# Shaping a minibinder for a DUF2510 domain-containing protein

The site on this target, a DUF2510 domain-containing protein, mixes nonpolar side chains with charged ones across strands and loops. A binder must shield the greasy surface from water without leaving charges or backbone groups stranded.

Target sequence: MDVRTLRLVSFRQSARMRAHFAIFVPSARDERIGTLIHVVGAPMAGYRLEFKRNYCPDASNQPHTVISIGQVYANHVVDSANDLQSIDDRPNGDIEVAATQVPPPRISENFLQPVNDTTNRRCQEWTTDYVRRLVDLGYIGEEAVNTVHAQRDPPSHGIGLQAAGRGQGGRGQGGQAAAGPAEPAAQASPSSWVWDENYNRYRRWNGTEWIWQ

Starting binder, a helical miniprotein of 65 residues: GLEEKKRILRKVFRKAERAVEKDPPKEAEKIVRKKTDELEKFGDEAVISKLLEIKPYFLDLISRQ

Predicted complex (target, then binder):
Amino acid sequence: MDVRTLRLVSFRQSARMRAHFAIFVPSARDERIGTLIHVVGAPMAGYRLEFKRNYCPDASNQPHTVISIGQVYANHVVDSANDLQSIDDRPNGDIEVAATQVPPPRISENFLQPVNDTTNRRCQEWTTDYVRRLVDLGYIGEEAVNTVHAQRDPPSHGIGLQAAGRGQGGRGQGGQAAAGPAEPAAQASPSSWVWDENYNRYRRWNGTEWIWQ
Amino acid sequence: GLEEKKRILRKVFRKAERAVEKDPPKEAEKIVRKKTDELEKFGDEAVISKLLEIKPYFLDLISRQ
């Protein structure tokens, strides 16, 4: 029985900000291109579910990481019928229907307080709940939730309420994840030093992990 | 305090929202940048952290018009 791999893409605009999470579903035809499943918005506006069709994460200018979260049977996935990049909110196939069953985060009245799983949710919290829904439906293995959860930023990261925590241990990168971006899918060999606008530091891929100056 | 910071941020958010809805994209971008820059110079860490979220959100909305 054919399987499809689901991937977590984490975008980080700045080291001081929380990462944006999205679930990427590589197409059967071309694994570089597929559907991006995420919620977009802001704590002050609330969020809405969005599907980016024929999206290519490698084309993004924003530093990001991509990790596998598990596999689903291919009959739960419907790829875009055409090659045009587009954005919509109409689900195709079982895993996208599941995304519609998880309410997007509402406007947060306490947007200056630490993130939580109920009244001050953002994209990371929604994505964790979405993957949990996929597990509950039997579409993906239980470890997928743990994998996504391990990538979450600590509740206070990016809120600006940490006292002297600028650059201290309170600056999390998705819990147990490394302090910087995870392994880029397209880079398996060492790179030269590049400036990271999100972390205001130089970084280099050494073939296994990012190293920071 | 915290409620005062929330009120200030909501005011800037509302002004940016109106600009995105009513003004041409180039003008809306100017207004968004002006309002966020004005607030940044007060130097409050929590306010600055939130402005880093607000500016890209509105610039993205403008780009989708």
């Amino acid at each position: 029985m054919d399987v499809r791999t689901l991937r977590l893409v984490s975008f980080r605009q700045s080291a001081r900000m929380r990462a944006h999470f999205a679930i990427f579903v590589p197409s059967a035809r071309d694994e570089r291109i597929g559907t991006l499943i995420h919620v977009v918005g802001a704590p002050m506006a609330g969020y809405r579910l969005e599907f980016k069709r024929n999206y290519c994460p490698d084309a993004s200018n924003q530093p990001h990481t991509v990790i596998s979260i598990g596999q689903v049977y291919a009959n739960h996935v419907v790829d875009s019928a055409n090659d045009l990049q587009s954005i919509d909110d109409r689900p195709n196939g079982d895993i996208e229907v599941a995304a519609t069953q998880v309410p997007p985060p509402r406007i947060s009245e306490n947007f200056l307080q630490p993130v939580n799983d109920t009244t001050n949710r953002r994209c990371q919290e929604w994505t964790t709940d979405y993957v949990r829904r996929l597990v509950d439906l039997g579409y993906i293995g239980e470890e997928a939730v743990n994998t996504v959860h391990a990538q979450r930023d600590p509740p206070s990261h990016g809120i600006g309420l940490q006292a002297a925590g600028r650059g201290q241990g309170g600056r999390g990168q998705g819990g147990q994840a490394a302090a910087g971006p995870a392994e880029p899918a397209a880079q398996a060999s060492p790179s030269s030093w590049v400036w990271d606008e999100n972390y205001n530091r130089y970084r280099r891929w050494n073939g296994t992990e990012w190293i920071w100056q | 305090g915290l409620e005062e910071k929330k009120r200030i941020l909501r005011k800037v958010f509302r002004k940016a929202e109106r600009a995105v809805e009513k003004d041409p994209p180039k003008e809306a971008e100017k207004i968004v940048r002006k309002k966020t820059d004005e607030l940044e110079k007060f130097g409050d860490e929590a306010v600055i952290s939130k402005l880093l979220e607000i500016k890209p959100y509105f610039l993205d909305l403008i780009s989708r018009q």

All structures and binding effects described here are computed, and none has been measured. Each mutant is compared with the parent, the best design so far, and replaces it only if predicted to bind more tightly.

## 1. E53D/R64N

On binder helix 3, Glu53 forms a salt bridge with target Arg122, while Arg64 pairs with target Glu50 near the like-charged Arg48. What happens when both are shortened?

Prediction: Binding is expected to weaken greatly. No reliable bound arrangement emerges. Aspartate may fall short of its partner and asparagine has no charge, but their effects cannot be separated.

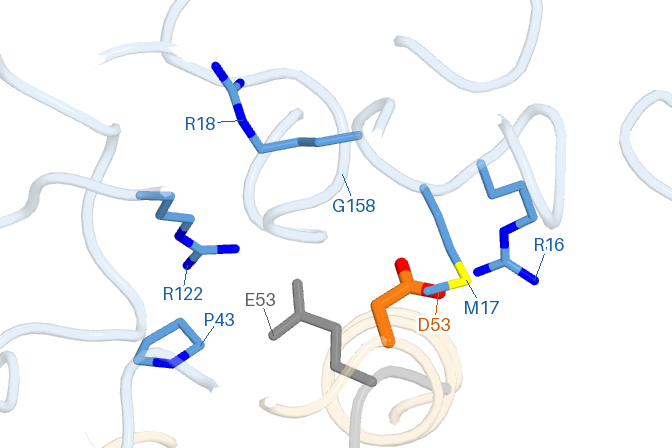
E53D, with the old side chain gray, the new one orange and target residues, including Arg16, Pro43 and Arg122, blue. These views use one predicted model apiece and draw its polar contacts as dashes; some don't hold up in repeat predictions, and the text doesn't count them.

## 2. F13E/I54F

Binder Phe13, on helix 1, rests against target Met44 and Ala45, and binder Ile54, on helix 3, also meets Met44. How do an acid and a larger ring fare here?

Prediction: The mutant is predicted to bind far more weakly, and cannot be placed with confidence. Glutamate probably suits this nonpolar patch poorly, and phenylalanine may crowd it.

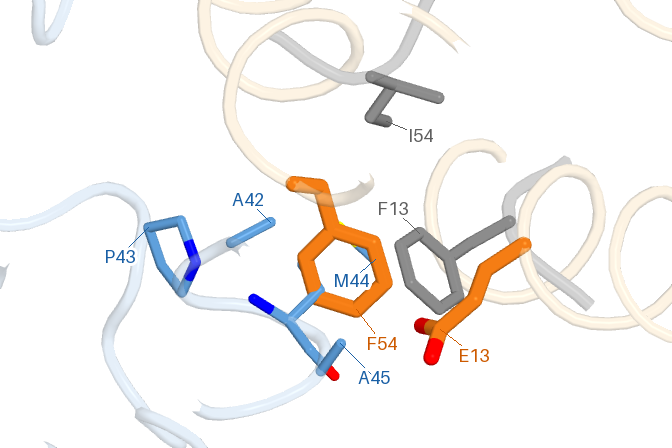
F13E/I54F beside target Ala42, Pro43, Met44 and Ala45.

## 3. I48P/L52V

In binder helix 3, Ile48 has no lasting target contact, while Leu52 lies against target Met17. What do proline and valine do?

Prediction: Predicted affinity decreases sharply, leaving no well-defined complex. Proline could distort the helix, or the shorter valine could lose touch with the methionine.

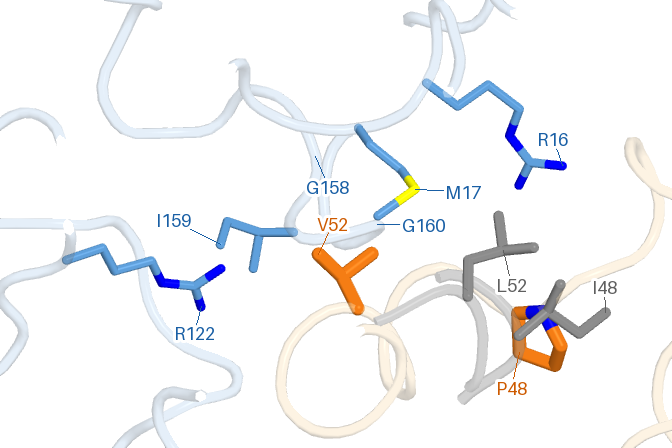
I48P/L52V with target Arg16, Met17 and Gly158 to Gly160.

## 4. S49P/P56L

Binder Ser49 hydrogen-bonds to the backbone of target Gly158 and contacts Gly160. Pro56, farther along helix 3, has no regular partner. What if one proline is added and another removed?

Prediction: Predicted affinity is essentially unchanged, so the parent stays. The binder shifts, with Pro49 grazing target Arg16 and Gly158, and Leu56 meeting target Gln13, Met17 and Tyr199. The new packing may offset the lost hydrogen bond.

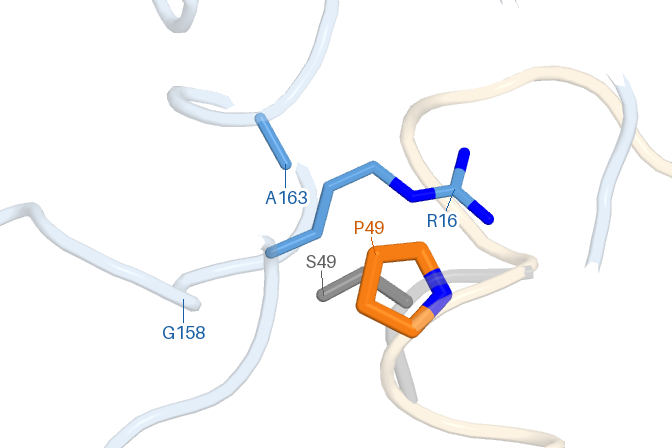
S49P with target Arg16, Gly158 and Ala163.

## 5. R64Y

Binder Arg64 sits near both Glu50 and Arg48 on a target strand. What follows when tyrosine removes the attraction and the repulsion together?

Prediction: This mutation alone is predicted to weaken binding severely. With no dependable structure to inspect, the likely explanation is that the salt bridge is worth more than the neighboring positive charge costs.

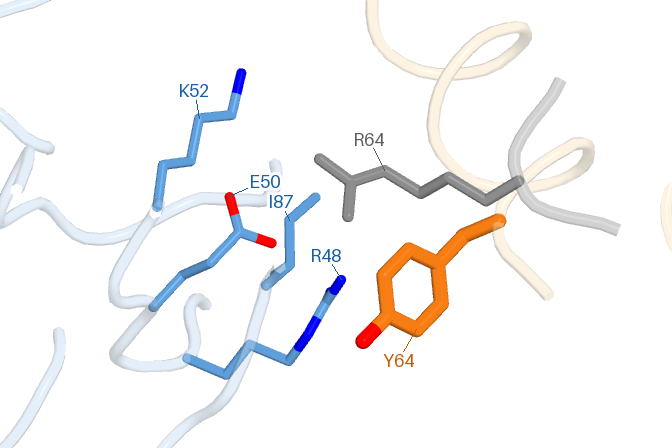
R64Y with target Arg48, Glu50, Lys52 and Ile87.

## 6. K6V/I48A

Lys6, on binder helix 1, hydrogen-bonds to the backbone of target Glu109 and lies along Phe111 and Leu112. Binder Ile48 has no consistent contact. How do smaller nonpolar residues compare?

Prediction: Much weaker binding is predicted, and the binder's position becomes uncertain. Valine cannot supply lysine's hydrogen bond, which may explain the loss, though alanine could also loosen the binder's fold.

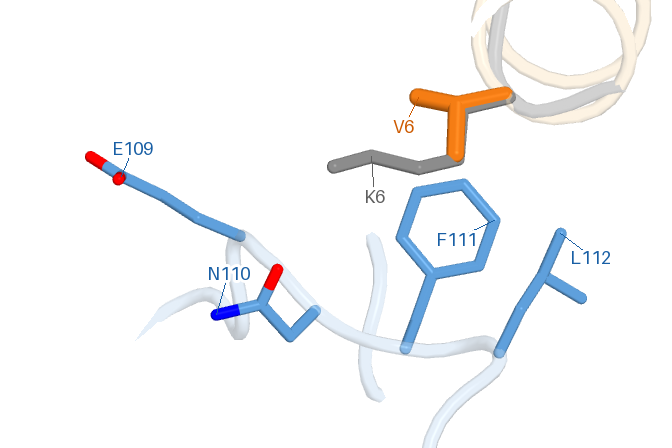
K6V beside target Glu109 to Leu112.

## 7. F13P

Binder Phe13 covers target Met44 and Ala45. What does proline do in its place?

Prediction: Predicted affinity decreases steeply, with no trustworthy binding mode. Proline removes the aromatic surface and probably disrupts helix 1, so either packing or backbone shape could be responsible.

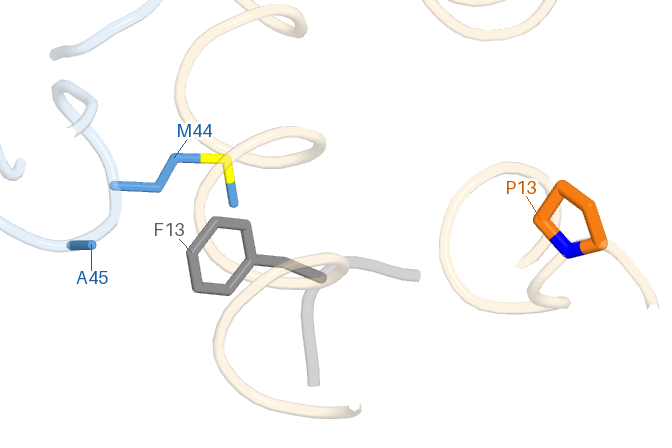
F13P with target Met44 and Ala45.

## 8. K5Q/K6Q

Binder Lys5 only brushes target Leu112, whereas binder Lys6 engages Glu109, Phe111 and Leu112 in that loop. What if both become glutamine?

Prediction: The pair is predicted to weaken binding greatly, and no clear complex results. Glutamine can donate hydrogen bonds, so lysine's reach or charge may matter, although neither position is tested alone.

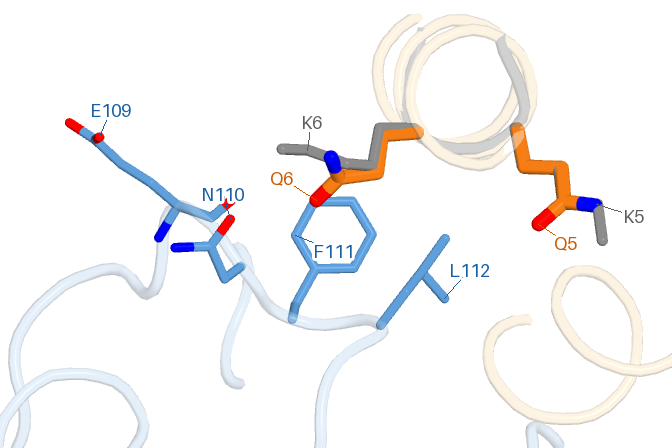
K5Q/K6Q beside target Glu109 to Leu112.

## 9. Y57V/R64Y

Tyr57, on binder helix 3, lies over target Gly41, Ala42 and Ala45, and binder Arg64 pairs with target Glu50. What comes of changing both?

Prediction: This mutant is predicted to bind much more weakly and has no settled placement. R64Y already does that alone, so little can be learned about valine.

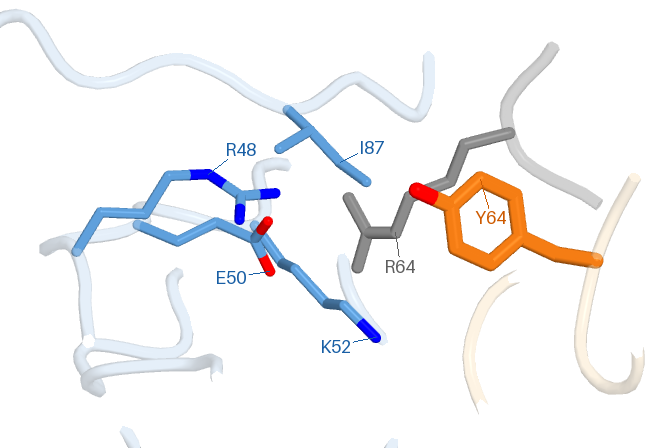
R64Y with target Arg48, Glu50, Lys52 and Ile87.

## 10. A46P

Ala46, near the start of binder helix 3, lightly touches target Leu112, Ile159, Gly160 and Leu161. How does proline fare here?

Prediction: A46P is predicted to strengthen binding, and this mutant becomes the parent. The binder repositions, bringing Pro46 against target Gly160, while binder Ser49 loses its hydrogen bond to target Gly158. Proline is generally comfortable in a helix's first turn, and its ring may fit well against glycine's exposed backbone.

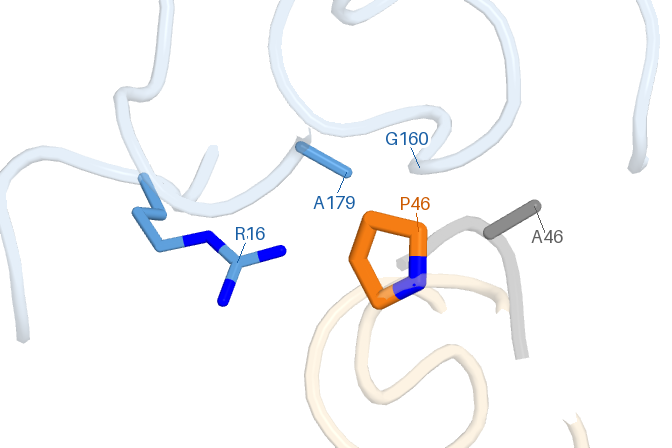
A46P with target Arg16, Gly160 and Ala179.

## 11. E40M/P56A

Neither Glu40, on binder helix 2, nor binder Pro56 keeps a contact with the target. Does replacing them matter?

Prediction: Predicted affinity decreases. Met40 finds no steady partner, and Ala56 skims target Gln13 and Met17. As the binder moves, its Ser49 regains the hydrogen bond to target Gly158, but its Arg64 approaches target Lys52, possibly adding repulsion.

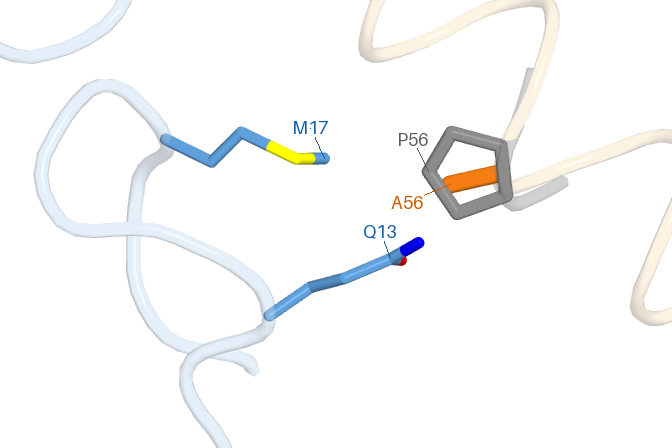
P56A with target Gln13 and Met17.

## 12. L51T/Y57W

In the parent, Leu51 on helix 3 contacts target Met17 and Gly158, and Tyr57 covers target Gly41, Ala42 and Ala45. What do threonine and tryptophan bring?

Prediction: A large decrease in affinity is predicted, with no convincing bound structure. Threonine may give up nonpolar packing, and tryptophan may be too bulky for the strand surface.

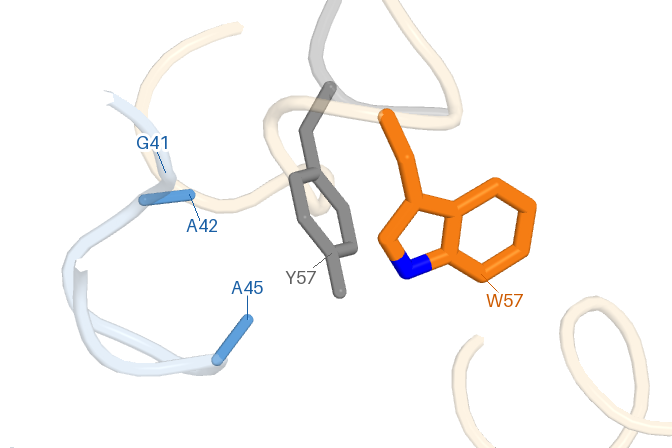
Y57W with target Gly41, Ala42 and Ala45.

## 13. P56A

Binder Pro56 has no persistent target partner. What does alanine do when binder Glu40 is left alone?

Prediction: The single mutant is predicted to bind more weakly. Ala56 scarcely reaches target Met17, and a shift again brings binder Arg64 near target Lys52. Proline may shape helix 3 in a useful way, a loss that leucine's extra packing or the accompanying S49P could have offset in mutant 4.

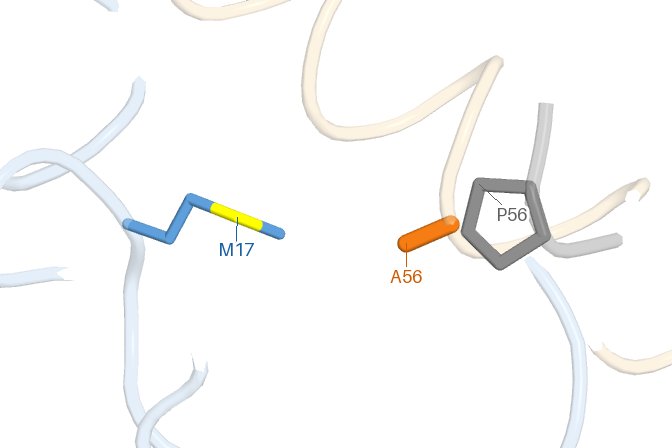
P56A beside target Met17.

## 14. E27K/K50M

Glu27, on binder helix 2, makes no sustained target contact, while Lys50 on helix 3 now leans on target Met17. What follows from reversing one charge and removing the other?

Prediction: Predicted affinity increases greatly, and both mutations pass into the new parent. Met50 nestles against target Pro43, Met44, Phe111 and Leu112. The binder shifts, adding contacts from its Pro46, Ser49 and Leu52 to target Leu161, Ile159 and Arg16, respectively. A flexible, uncharged side chain plausibly suits this hydrophobic cluster. Lys27 has no steady target contact, but its contribution cannot be excluded.

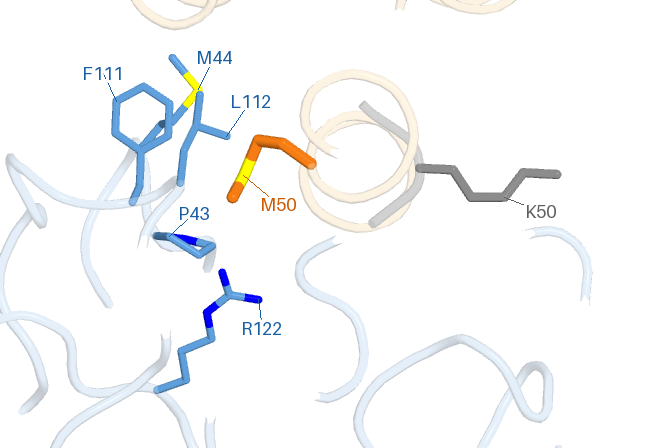
K50M with target Pro43, Met44, Phe111, Leu112 and Arg122.

## 15. K6L/D44L

Binder Lys6 still bonds to the backbone of target Glu109 and lies along Phe111 and Leu112. Asp44, in a binder loop, has no regular target contact. How does leucine fare at both?

Prediction: Binding is predicted to weaken drastically, with no reliable docking arrangement. Like valine, leucine lacks a side-chain hydrogen-bond donor, a plausible cause, though D44L may also disturb the loop.

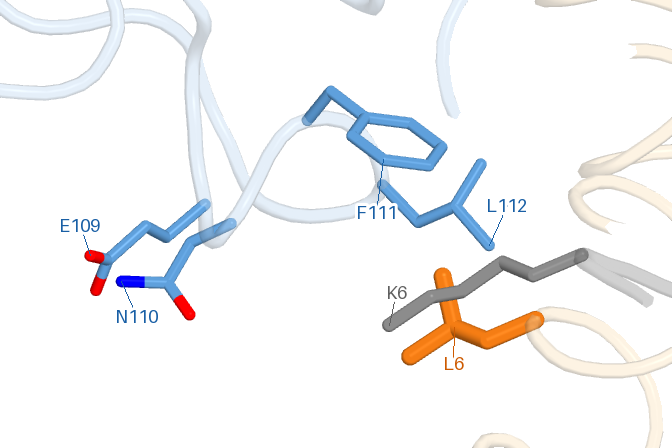
K6L beside target Glu109 to Leu112.

## What this target wants from a binder

The best design is mutant 14, which carries E27K/A46P/K50M. Its interface is modelled with confidence, and it is predicted to bind far more tightly than the starting binder.

Final sequence: GLEEKKRILRKVFRKAERAVEKDPPKKAEKIVRKKTDELEKFGDEPVISMLLEIKPYFLDLISRQ

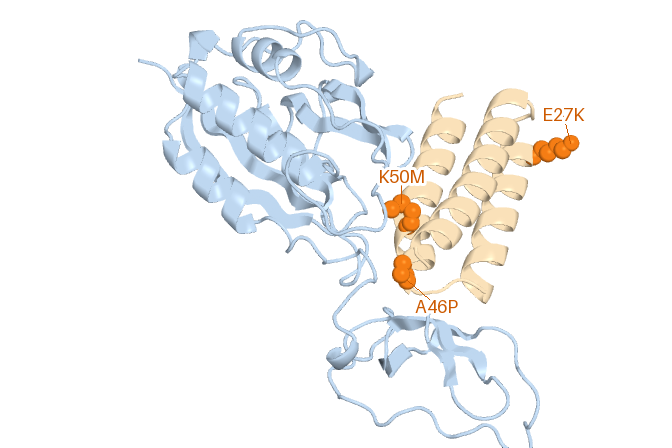
The final complex, with the target pale blue, the binder pale orange and the E27K/A46P/K50M side chains as orange spheres.

The predictions favor a nonpolar center over target Met44, Phe111 and Leu112, supplied by binder Leu2, Leu9, Phe13, Met50 and Ile54, with Tyr57 covering the adjacent strand. Methionine looks well suited to position 50, although it arrives together with Lys27. Proline is preferred to alanine at binder positions 46 and 56.

Around that center, the modelled interface uses long, charged side chains. Binder Lys6 bonds to the backbone of target Glu109, while binder Arg10, Glu45, Glu53 and Arg64 pair with target Glu109, Arg16, Arg122 and Glu50, respectively. Of these binder residues, only Arg64 is tested alone, and Arg10 and Glu45 are never varied.

The predictions argue most directly against F13P, R64Y and P56A. Less certainly, because the evidence comes from double mutants, they also discourage replacing binder Lys6 or Tyr57, shortening Glu53, or putting a negative charge at position 13.